Fitting a small helical binder to an HPt domain

How does a small protein hold on to a surface that mixes oily side chains with polar and acidic ones? Burying the oily groups is favorable, but any polar group covered along the way loses its water and needs a new partner. That is the problem posed by our target, an HPt domain-containing protein, at a site built mostly from helices. All the structures and binding effects we will discuss are computed predictions, with no experiment behind them.

Here is the target: MSPTEDKTGADGSAEHNFGDAIDMNTFDQILEMDDPGNDDFSSSIVFGFFTQAQETFDNMDTALTQKDLKTLSELGHFLKGSSATLGLVKVRDGCEKIQRYGKNENLDGSSEPDSELCLKRITEALVTVKADYQDVEGKLKAYYAKDDEA

And here is the starting minibinder, 89 residues long: MSDEEKREIIELVRKLMIKYMRLIENGGSREEIRELFKETLEQAKKLKGISERILRLLRLGFEIPLNLRNFKPLFIEFLDRLINRIEAE

Predicted starting complex, target first:
């Protein structure tokens, strides 16, 4: 087997410390736009995302209480896009599930007319997405805290 | 990349900045913004000095105003930084 790309030992790419939570091919492009020794640009994007994500989760909770599948689908689509921009692949994938269920769809895109089943599936997916979000949020906050103290 | 090729790519990015700011000032819709980005990308693909790296960075920059609410200043900042990187090549 050819060496899996970017797994060669001791290189800087293997030290991203985010595991499989972040697609570093995506996130590195944002970091690349920082000036040397200055993370103000990338941190502004990342921390702005945290504010937006928390607002979106709050709105999803409200929409769930109201059984509002259309709003849940729109919020899932929105958070999917923003998490994809940062390479937050687990959050993105969970949000796609919410988007599809909110459209009365199964994950393969086929119709699921049972709206109560869709709401139940969104409730379950939201638990997982929030956990994945909290994990990556902690990792990113730790990353930017180390840069500040270095 | 030659100086002429750099100037053409930088001119395209500066035109994008101007067109984007005018759209926002005039209350342009998300659909109009997406069309501007699509047109810009198609023009960029035709430039002789264009690289896949620059195209990927343009696509990344387009995601900021489309996917991150209230981030208009960061999009302009991104484009300025892209221009500076092209100039430094």
């Amino acid at each position: 087997m050819s060496p899996t790309e970017d797994k060669t030992g001791a290189d800087g790419s293997a030290e991203h410390n985010f595991g499989d939570a972040i697609d570093m091919n995506t996130f590195d492009q944002i970091l690349e736009m920082d000036d040397p020794g200055n993370d103000d640009f990338s941190s502004s994007i990342v921390f702005g995302f945290f504010t937006q994500a928390q607002e979106t989760f709050d709105n999803m909770d409200t929409a769930l209480t109201q059984k509002d599948l259309k709003t849940l689908s729109e919020l899932g689509h929105f958070l999917k896009g923003s998490s994809a921009t940062l390479g937050l692949v687990k959050v993105r994938d969970g949000c796609e599930k919410i988007q599809r269920y909110g459209k009365n769809e199964n994950l393969d895109g086929s119709s699921e007319p049972d709206s109560e089943l869709c709401l139940k599936r969104i409730t379950e997916a939201l638990v997982t997405v929030k956990a994945d979000y909290q994990d990556v949020e902690g990792k990113l906050k730790a990353y930017y805290a180390k840069d500040d103290e270095a | 990349m030659s100086d002429e090729e750099k100037r053409e790519i930088i001119e395209l990015v500066r035109k994008l900045m101007i067109k984007y700011m005018r759209l926002i000032e005039n209350g342009g819709s998300r659909e109009e913004i997406r069309e501007l980005f699509k047109e810009t990308l198609e023009q960029a693909k035709k430039l002789k000095g264009i690289s896949e790296r620059i195209l990927r960075l343009l696509r990344l920059g387009f995601e900021i105003p489309l996917n991150l609410r209230n981030f208009k200043p960061l999009f302009i900042e991104f484009l300025d930084r892209l221009i500076n990187r092209i100039e430094a090549e």

The binder meets the target with its third and fourth helices and the loop between them. Each design is made from, and compared with, the best so far, which we call the parent sequence.

We begin with R56A, in the binder's third helix, where Arg56 only grazes target Gln29. The design is about level with the parent sequence by the score. Alanine grazes the same residue, and although binder Phe71 loses contact with target Ile45, the arginine seems to contribute little in this pose. We keep the starting sequence.

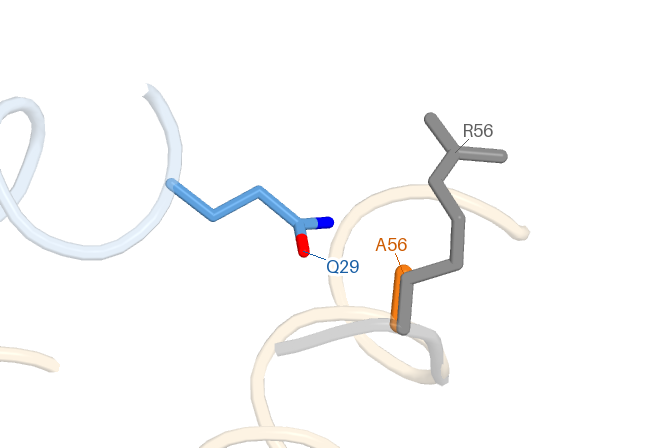
R56A beside target Gln29, with the old side chain in gray, the new one in orange and the target in blue. The close-ups each come from a single predicted structure, whose polar contacts are dashed; the description keeps to bonds found in a majority of the models.

Next come N67L and R81K together. Binder Asn67 lies against target Gly81 and Ser82, with a hydrogen bond to Thr85 and a backbone hydrogen bond to Gln52. Binder Arg81 rests on target Met33 and Phe41, bonds to the Met33 backbone and forms a salt bridge with Asp35. By the score, this design is far inferior. The new residues keep the packing and the salt bridge but none of those hydrogen bonds, which probably explains the drop, though we cannot divide the blame.

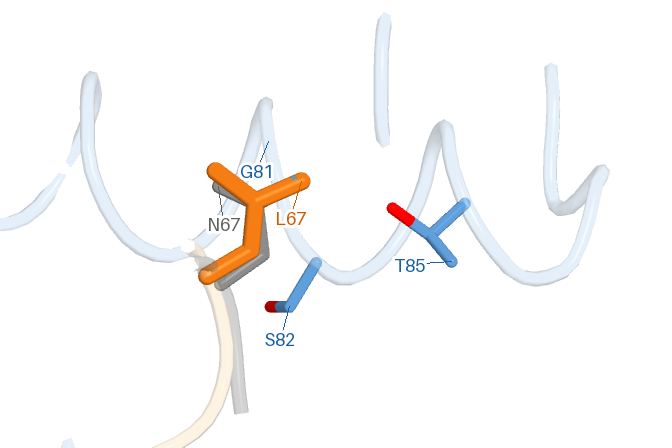
N67L with target Gly81, Ser82 and Thr85.

Now take L57H, at a third-helix leucine that just reaches target Gln29, Glu32 and Met33. The result is inferior by the score. Histidine actually makes more contact, lying against Gln29 and Met33 and hydrogen bonding to Glu32. Perhaps partly burying a polar ring costs more than that bond repays.

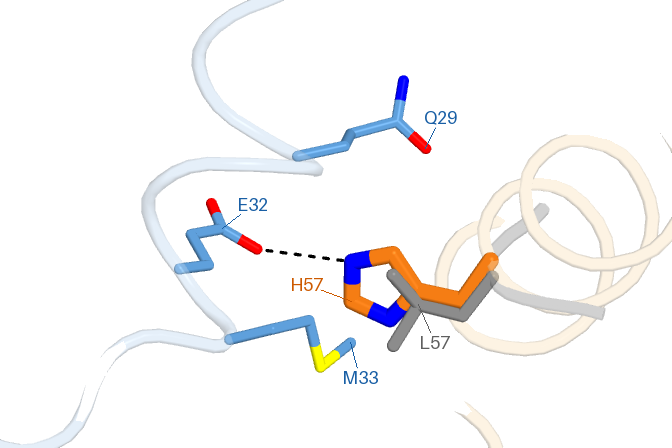
L57H near target Gln29, Glu32 and Met33.

R81L replaces the fourth-helix arginine that links to the target's Met33 backbone and Asp35. It proves far inferior by the score. Leucine still covers target Met33 and Phe41, and binder Ile64 picks up target Ile45, but both polar links are gone. Hydrophobic contact alone is apparently a poor substitute for the guanidinium group.

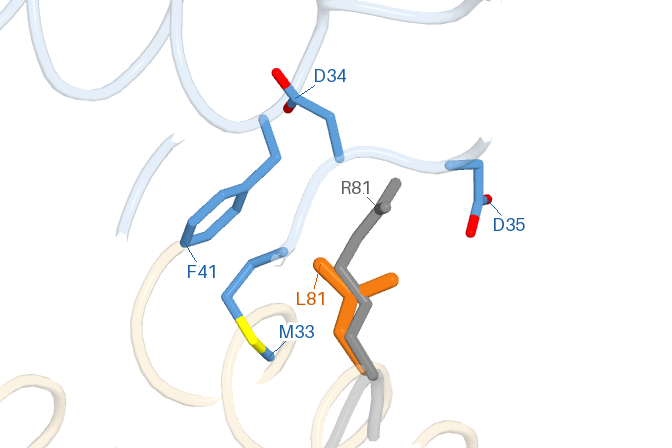
R81L among target Met33, Asp34, Asp35 and Phe41.

Consider L60A with R85E. Binder Leu60 sits on target Gln29 and Ile30, while binder Arg85 lies along target Glu32 and Met33 and bonds to the Glu32 backbone. The score rates the pair inferior. Alanine loses Ile30, glutamate keeps only Met33, and binder Asn67 loses its bond to target Gln52, although binder Arg56 gains a salt bridge to Glu32. Either lost packing or a negative charge near an acidic patch could be responsible.

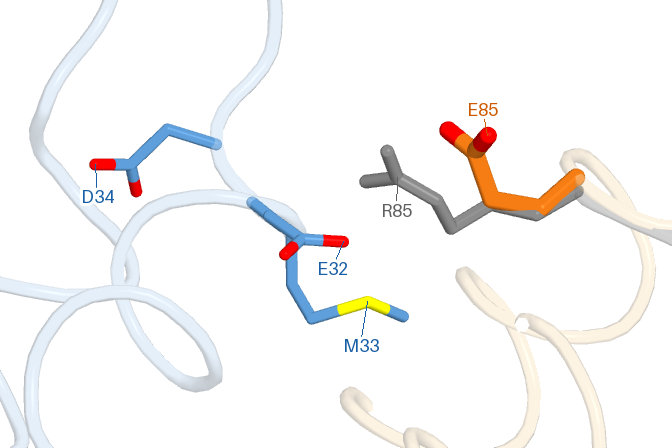
R85E alongside target Glu32, Met33 and Asp34.

Another design pairs L68F with R85K. Leu68, in the binder's loop, touches target Phe49 and Ser82, and binder Arg85 holds the target's Glu32 backbone. This combination is superior by the score and becomes the parent sequence. Phenylalanine keeps leucine's contacts and extends to target Thr85, while lysine preserves the arginine's interactions. Better filling by the ring is a plausible reason, but this comparison cannot separate the two mutations.

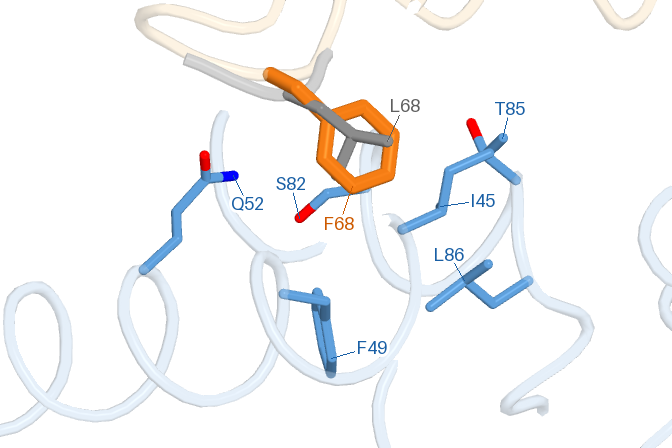
L68F amid target Ile45, Phe49, Gln52, Ser82, Thr85 and Leu86.

On this background we try R56A, with binder Arg56 still at the fringe of target Gln29. The score is essentially unchanged. Alanine stays marginal, and the other shifts may offset each other: binder Phe68 gains target Leu86, while binder Leu57 and Lys85 lose packing against target Met33 and Glu32, respectively. The mutation is not kept.

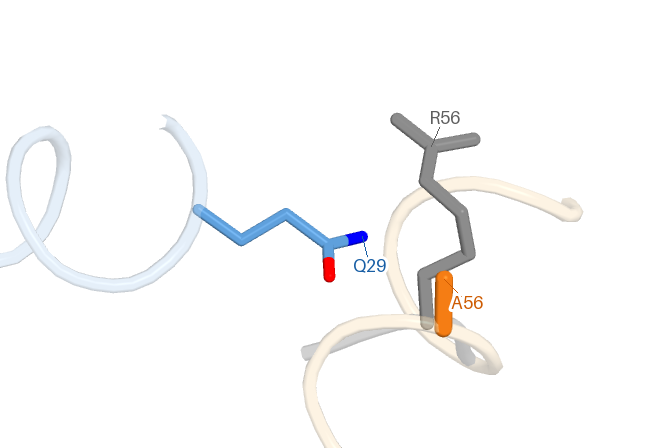
R56A next to target Gln29.

L57A shortens a leucine that, in the current parent sequence, rests against target Glu32 and Met33. The design comes out inferior by the score. Alanine merely brushes target Gln29, and binder Lys85 loses its packing on Glu32. Together with the histidine result, this suggests that the position needs both bulk and nonpolar character.

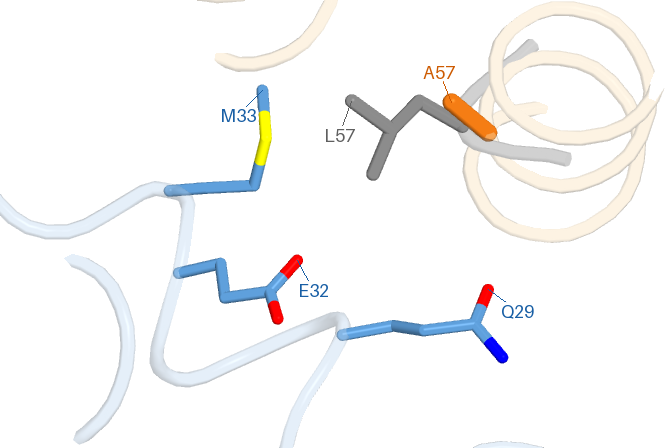
L57A with target Gln29, Glu32 and Met33.

M1P takes us to the binder's amino terminus, where methionine has no lasting contact with the target. By the score it is superior, so proline joins the parent sequence. Proline has no lasting contact either, though binder Glu63 gains a hydrogen bond to target Thr85. Local contacts do not explain this result, and any effect is presumably indirect.

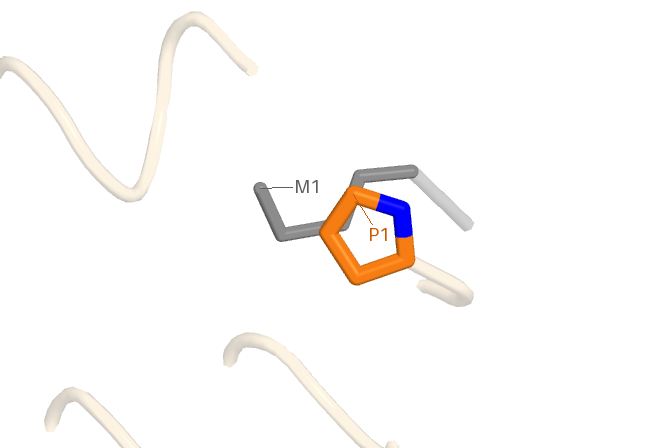
M1P, with no target residue near enough to be shown.

We turn to N67L with L82A. Binder Asn67 now bonds to the backbone of target Gly81 as well as to Gln52 and Thr85, whereas binder Leu82 hardly meets target Met33. The design is far inferior by the score. Leu67 retains the backbone bond to Gln52 and contact with target Ser82, but the Gly81 and Thr85 bonds vanish. Binder Ala82 holds nothing steadily, and binder Glu63 lets go of Thr85. Both designs carrying N67L fall a long way, which implicates the lost amide, although each includes a second mutation.

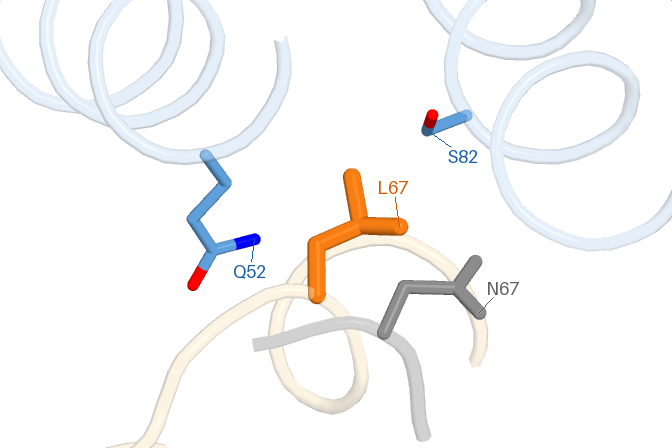
N67L near target Gln52 and Ser82, with the old binder superimposed on the new pose.

F68I changes the loop phenylalanine, which by now touches target Ile45, Phe49, Ser82, Thr85 and Leu86. The score marks it as far inferior. Isoleucine only skims target Phe49, Gln52 and Ser82, and the hydrogen bonds from binder Glu63 to target Thr85 and from binder Asn67 to target Gly81 disappear. A short side chain that branches near the backbone probably cannot reach into this hollow.

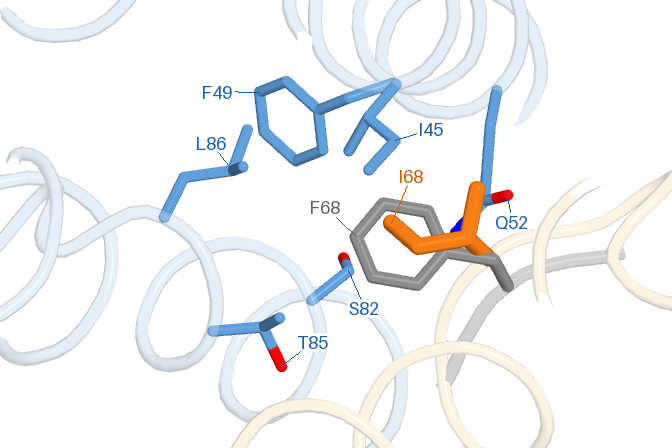
F68I facing target Ile45, Phe49, Gln52, Ser82, Thr85 and Leu86.

F68M puts methionine in place of the same ring, in the same largely hydrophobic hollow. This one is inferior by the score. Methionine reaches target Ile45, Thr85 and Leu86 but misses Phe49 and Ser82, and the same neighboring hydrogen bonds are lost. Its length may explain why it suffers less than isoleucine, while the broad ring seems to fit best.

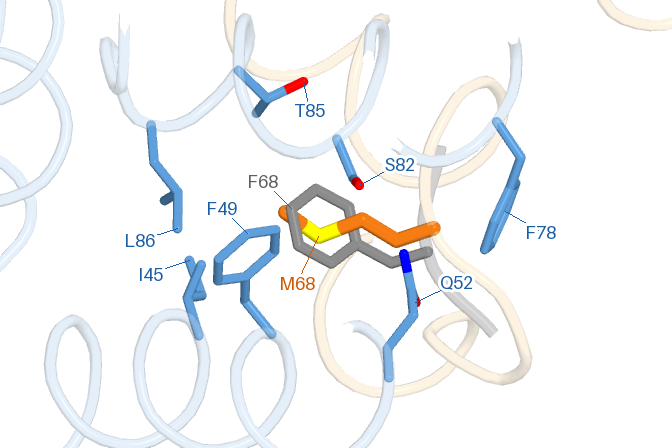
F68M with target residues including Ile45, Phe49, Ser82, Thr85 and Leu86.

Next we combine R69I and K85V. Binder Arg69 leans on target Phe78 and makes a backbone hydrogen bond to Gln52, while binder Lys85 engages target Glu32 and Met33. By the score, the pair is inferior. Isoleucine preserves the arginine's contacts, but valine makes no steady ones, and binder Glu63 and Asn67 again shed hydrogen bonds. Lost reach at binder position 85 is the most visible explanation, though R69I may contribute.

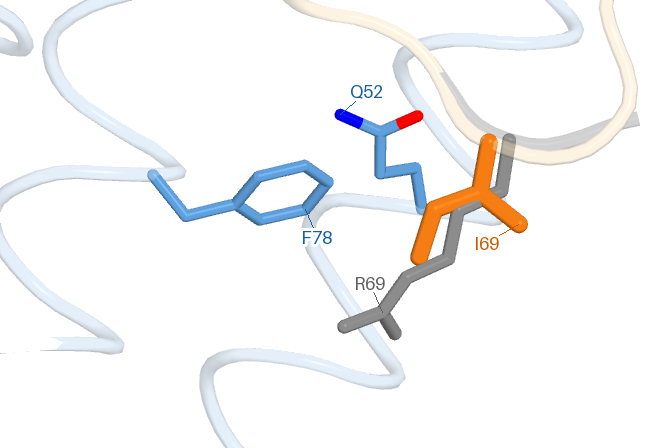
R69I beside target Gln52 and Phe78.

L74I swaps isomers in the fourth helix, where leucine lies on target Phe41, Ser44 and Ile45. The design is superior by the score, and we carry it forward as the parent sequence. Isoleucine touches exactly the same residues, so the contacts offer no clear explanation. Its different branching may simply fit that surface more snugly.

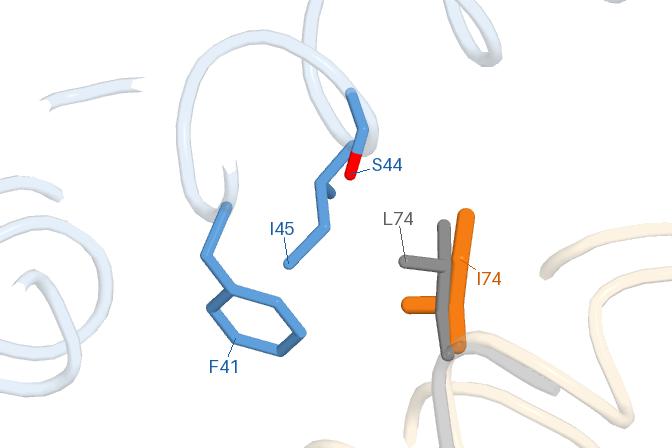
L74I against target Phe41, Ser44 and Ile45.

Now R56A arrives with R69K. In this parent sequence, binder Arg56 lies against target Gln29, hydrogen bonds to it and forms a salt bridge with Glu32, while binder Arg69 still meets target Gln52 and Phe78. The outcome is far inferior by the score. Lysine keeps the contacts of Arg69, but alanine leaves only a faint touch on Gln29, and binder Leu57, Glu63 and Asn67 also lose interactions. Removing an engaged Arg56 plausibly accounts for part of the drop.

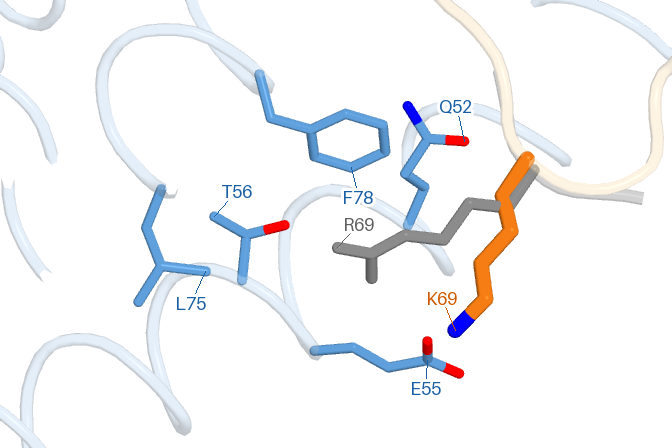
R69K with target Gln52, Glu55, Thr56, Leu75 and Phe78.

L57N puts an amide where the binder's leucine meets target Glu32 and Met33. The score places it as inferior. Asparagine scarcely reaches either residue, and binder Arg56 loses its hydrogen bond to target Gln29. As with histidine and alanine, the likely shortcoming is too little nonpolar surface.

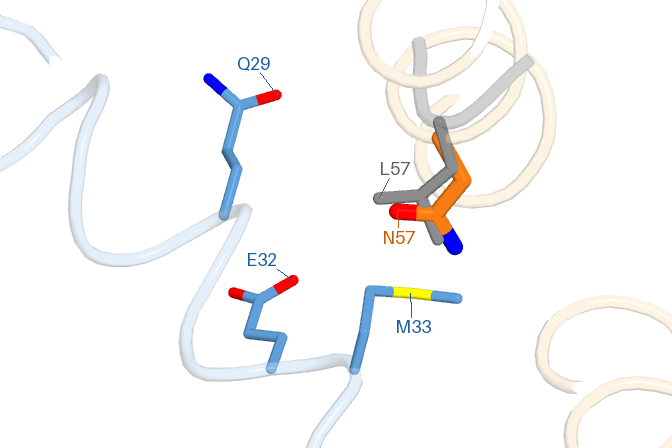
L57N near target Gln29, Glu32 and Met33.

With E63G, we change the third-helix glutamate that touches and hydrogen bonds to target Thr85. This design is inferior by the score. Glycine makes almost no contact, binder Arg56 loses its salt bridge, and binder Asn67 loses its bond to target Gly81. Both the missing side chain and glycine's tendency to loosen helices may matter.

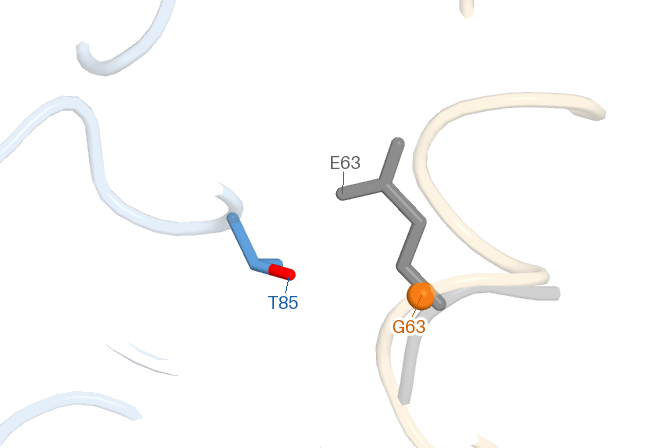
E63G opposite target Thr85.

Take L57N together with R69K, altering the leucine on target Glu32 and Met33 and the arginine on target Gln52 and Phe78. By the score, the combination is far inferior. Asparagine has no stable contact, and binder Arg56 and Glu63 lose polar links, while lysine keeps the old contacts and adds a salt bridge to target Glu55. Since L57N alone costs less, lysine appears to do further harm despite that bridge, for reasons its own contacts do not reveal.

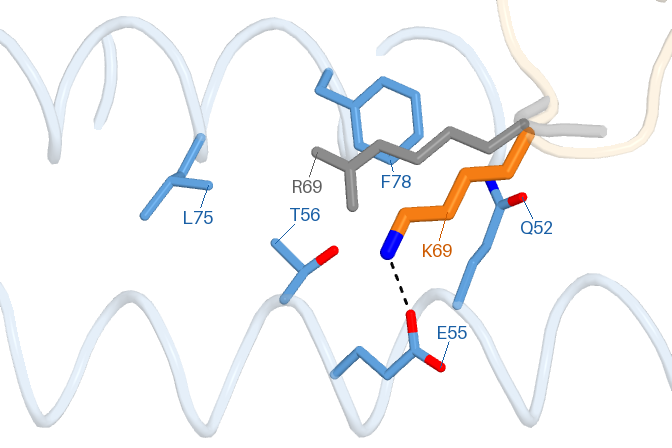
R69K among target Gln52, Glu55, Thr56, Leu75 and Phe78.

Here is R56A by itself, in the parent sequence where the arginine holds target Gln29 and Glu32. It is inferior by the score. Alanine just brushes Gln29, and binder Glu63 and Asn67 lose their bonds to target Thr85 and Gly81. A mutation that was neutral earlier seems to become costly once the arginine has partners. The drop is also smaller than with R69K added, again suggesting a preference for arginine at binder position 69.

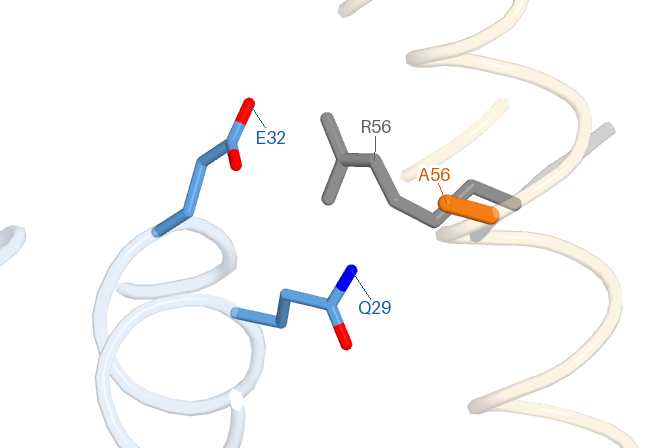
R56A with target Gln29 and Glu32.

The best design overall therefore carries M1P, L68F, L74I and R85K. It is far superior to the start by the score, and its interface is predicted with confidence.

Its sequence is: PSDEEKREIIELVRKLMIKYMRLIENGGSREEIRELFKETLEQAKKLKGISERILRLLRLGFEIPLNFRNFKPIFIEFLDRLINKIEAE

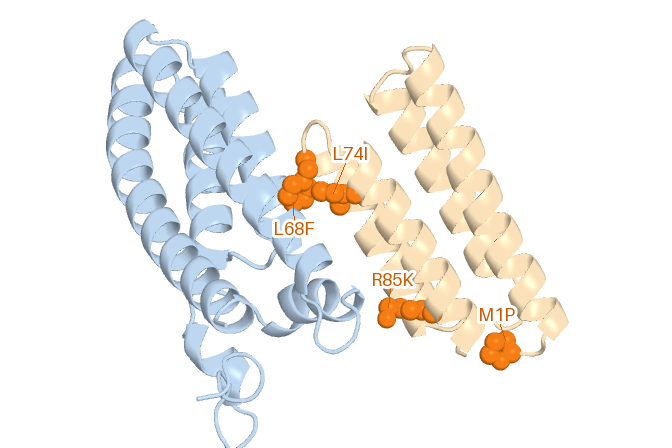
The whole final complex, with the target in pale blue, the binder in pale orange and the side chains that differ from the start as orange spheres.

So what does this target want? For its nonpolar surfaces, the predictions favor carefully matched shapes on the binder: phenylalanine at 68 against target Ile45, Phe49 and Leu86, isoleucine at 74 on target Phe41 and Ile45, and leucine at 57 beside target Met33. Binder Leu60, Phe71 and Phe78 extend that packing, though none is tested alone. Proline at binder position 1 is favored too, without a direct explanation.

For the polar groups, the predictions favor long basic side chains at binder positions 56, 81 and 85, facing target Glu32 and Asp35, with the clearest case for Arg81. They also favor binder Glu63 and, probably, Asn67 as hydrogen bond partners for target Thr85, and binder Arg69 over lysine beside target Phe78. They argue against replacing those polar anchors with hydrocarbon, giving up the ring at binder position 68, making 57 small or polar, or putting glycine at 63.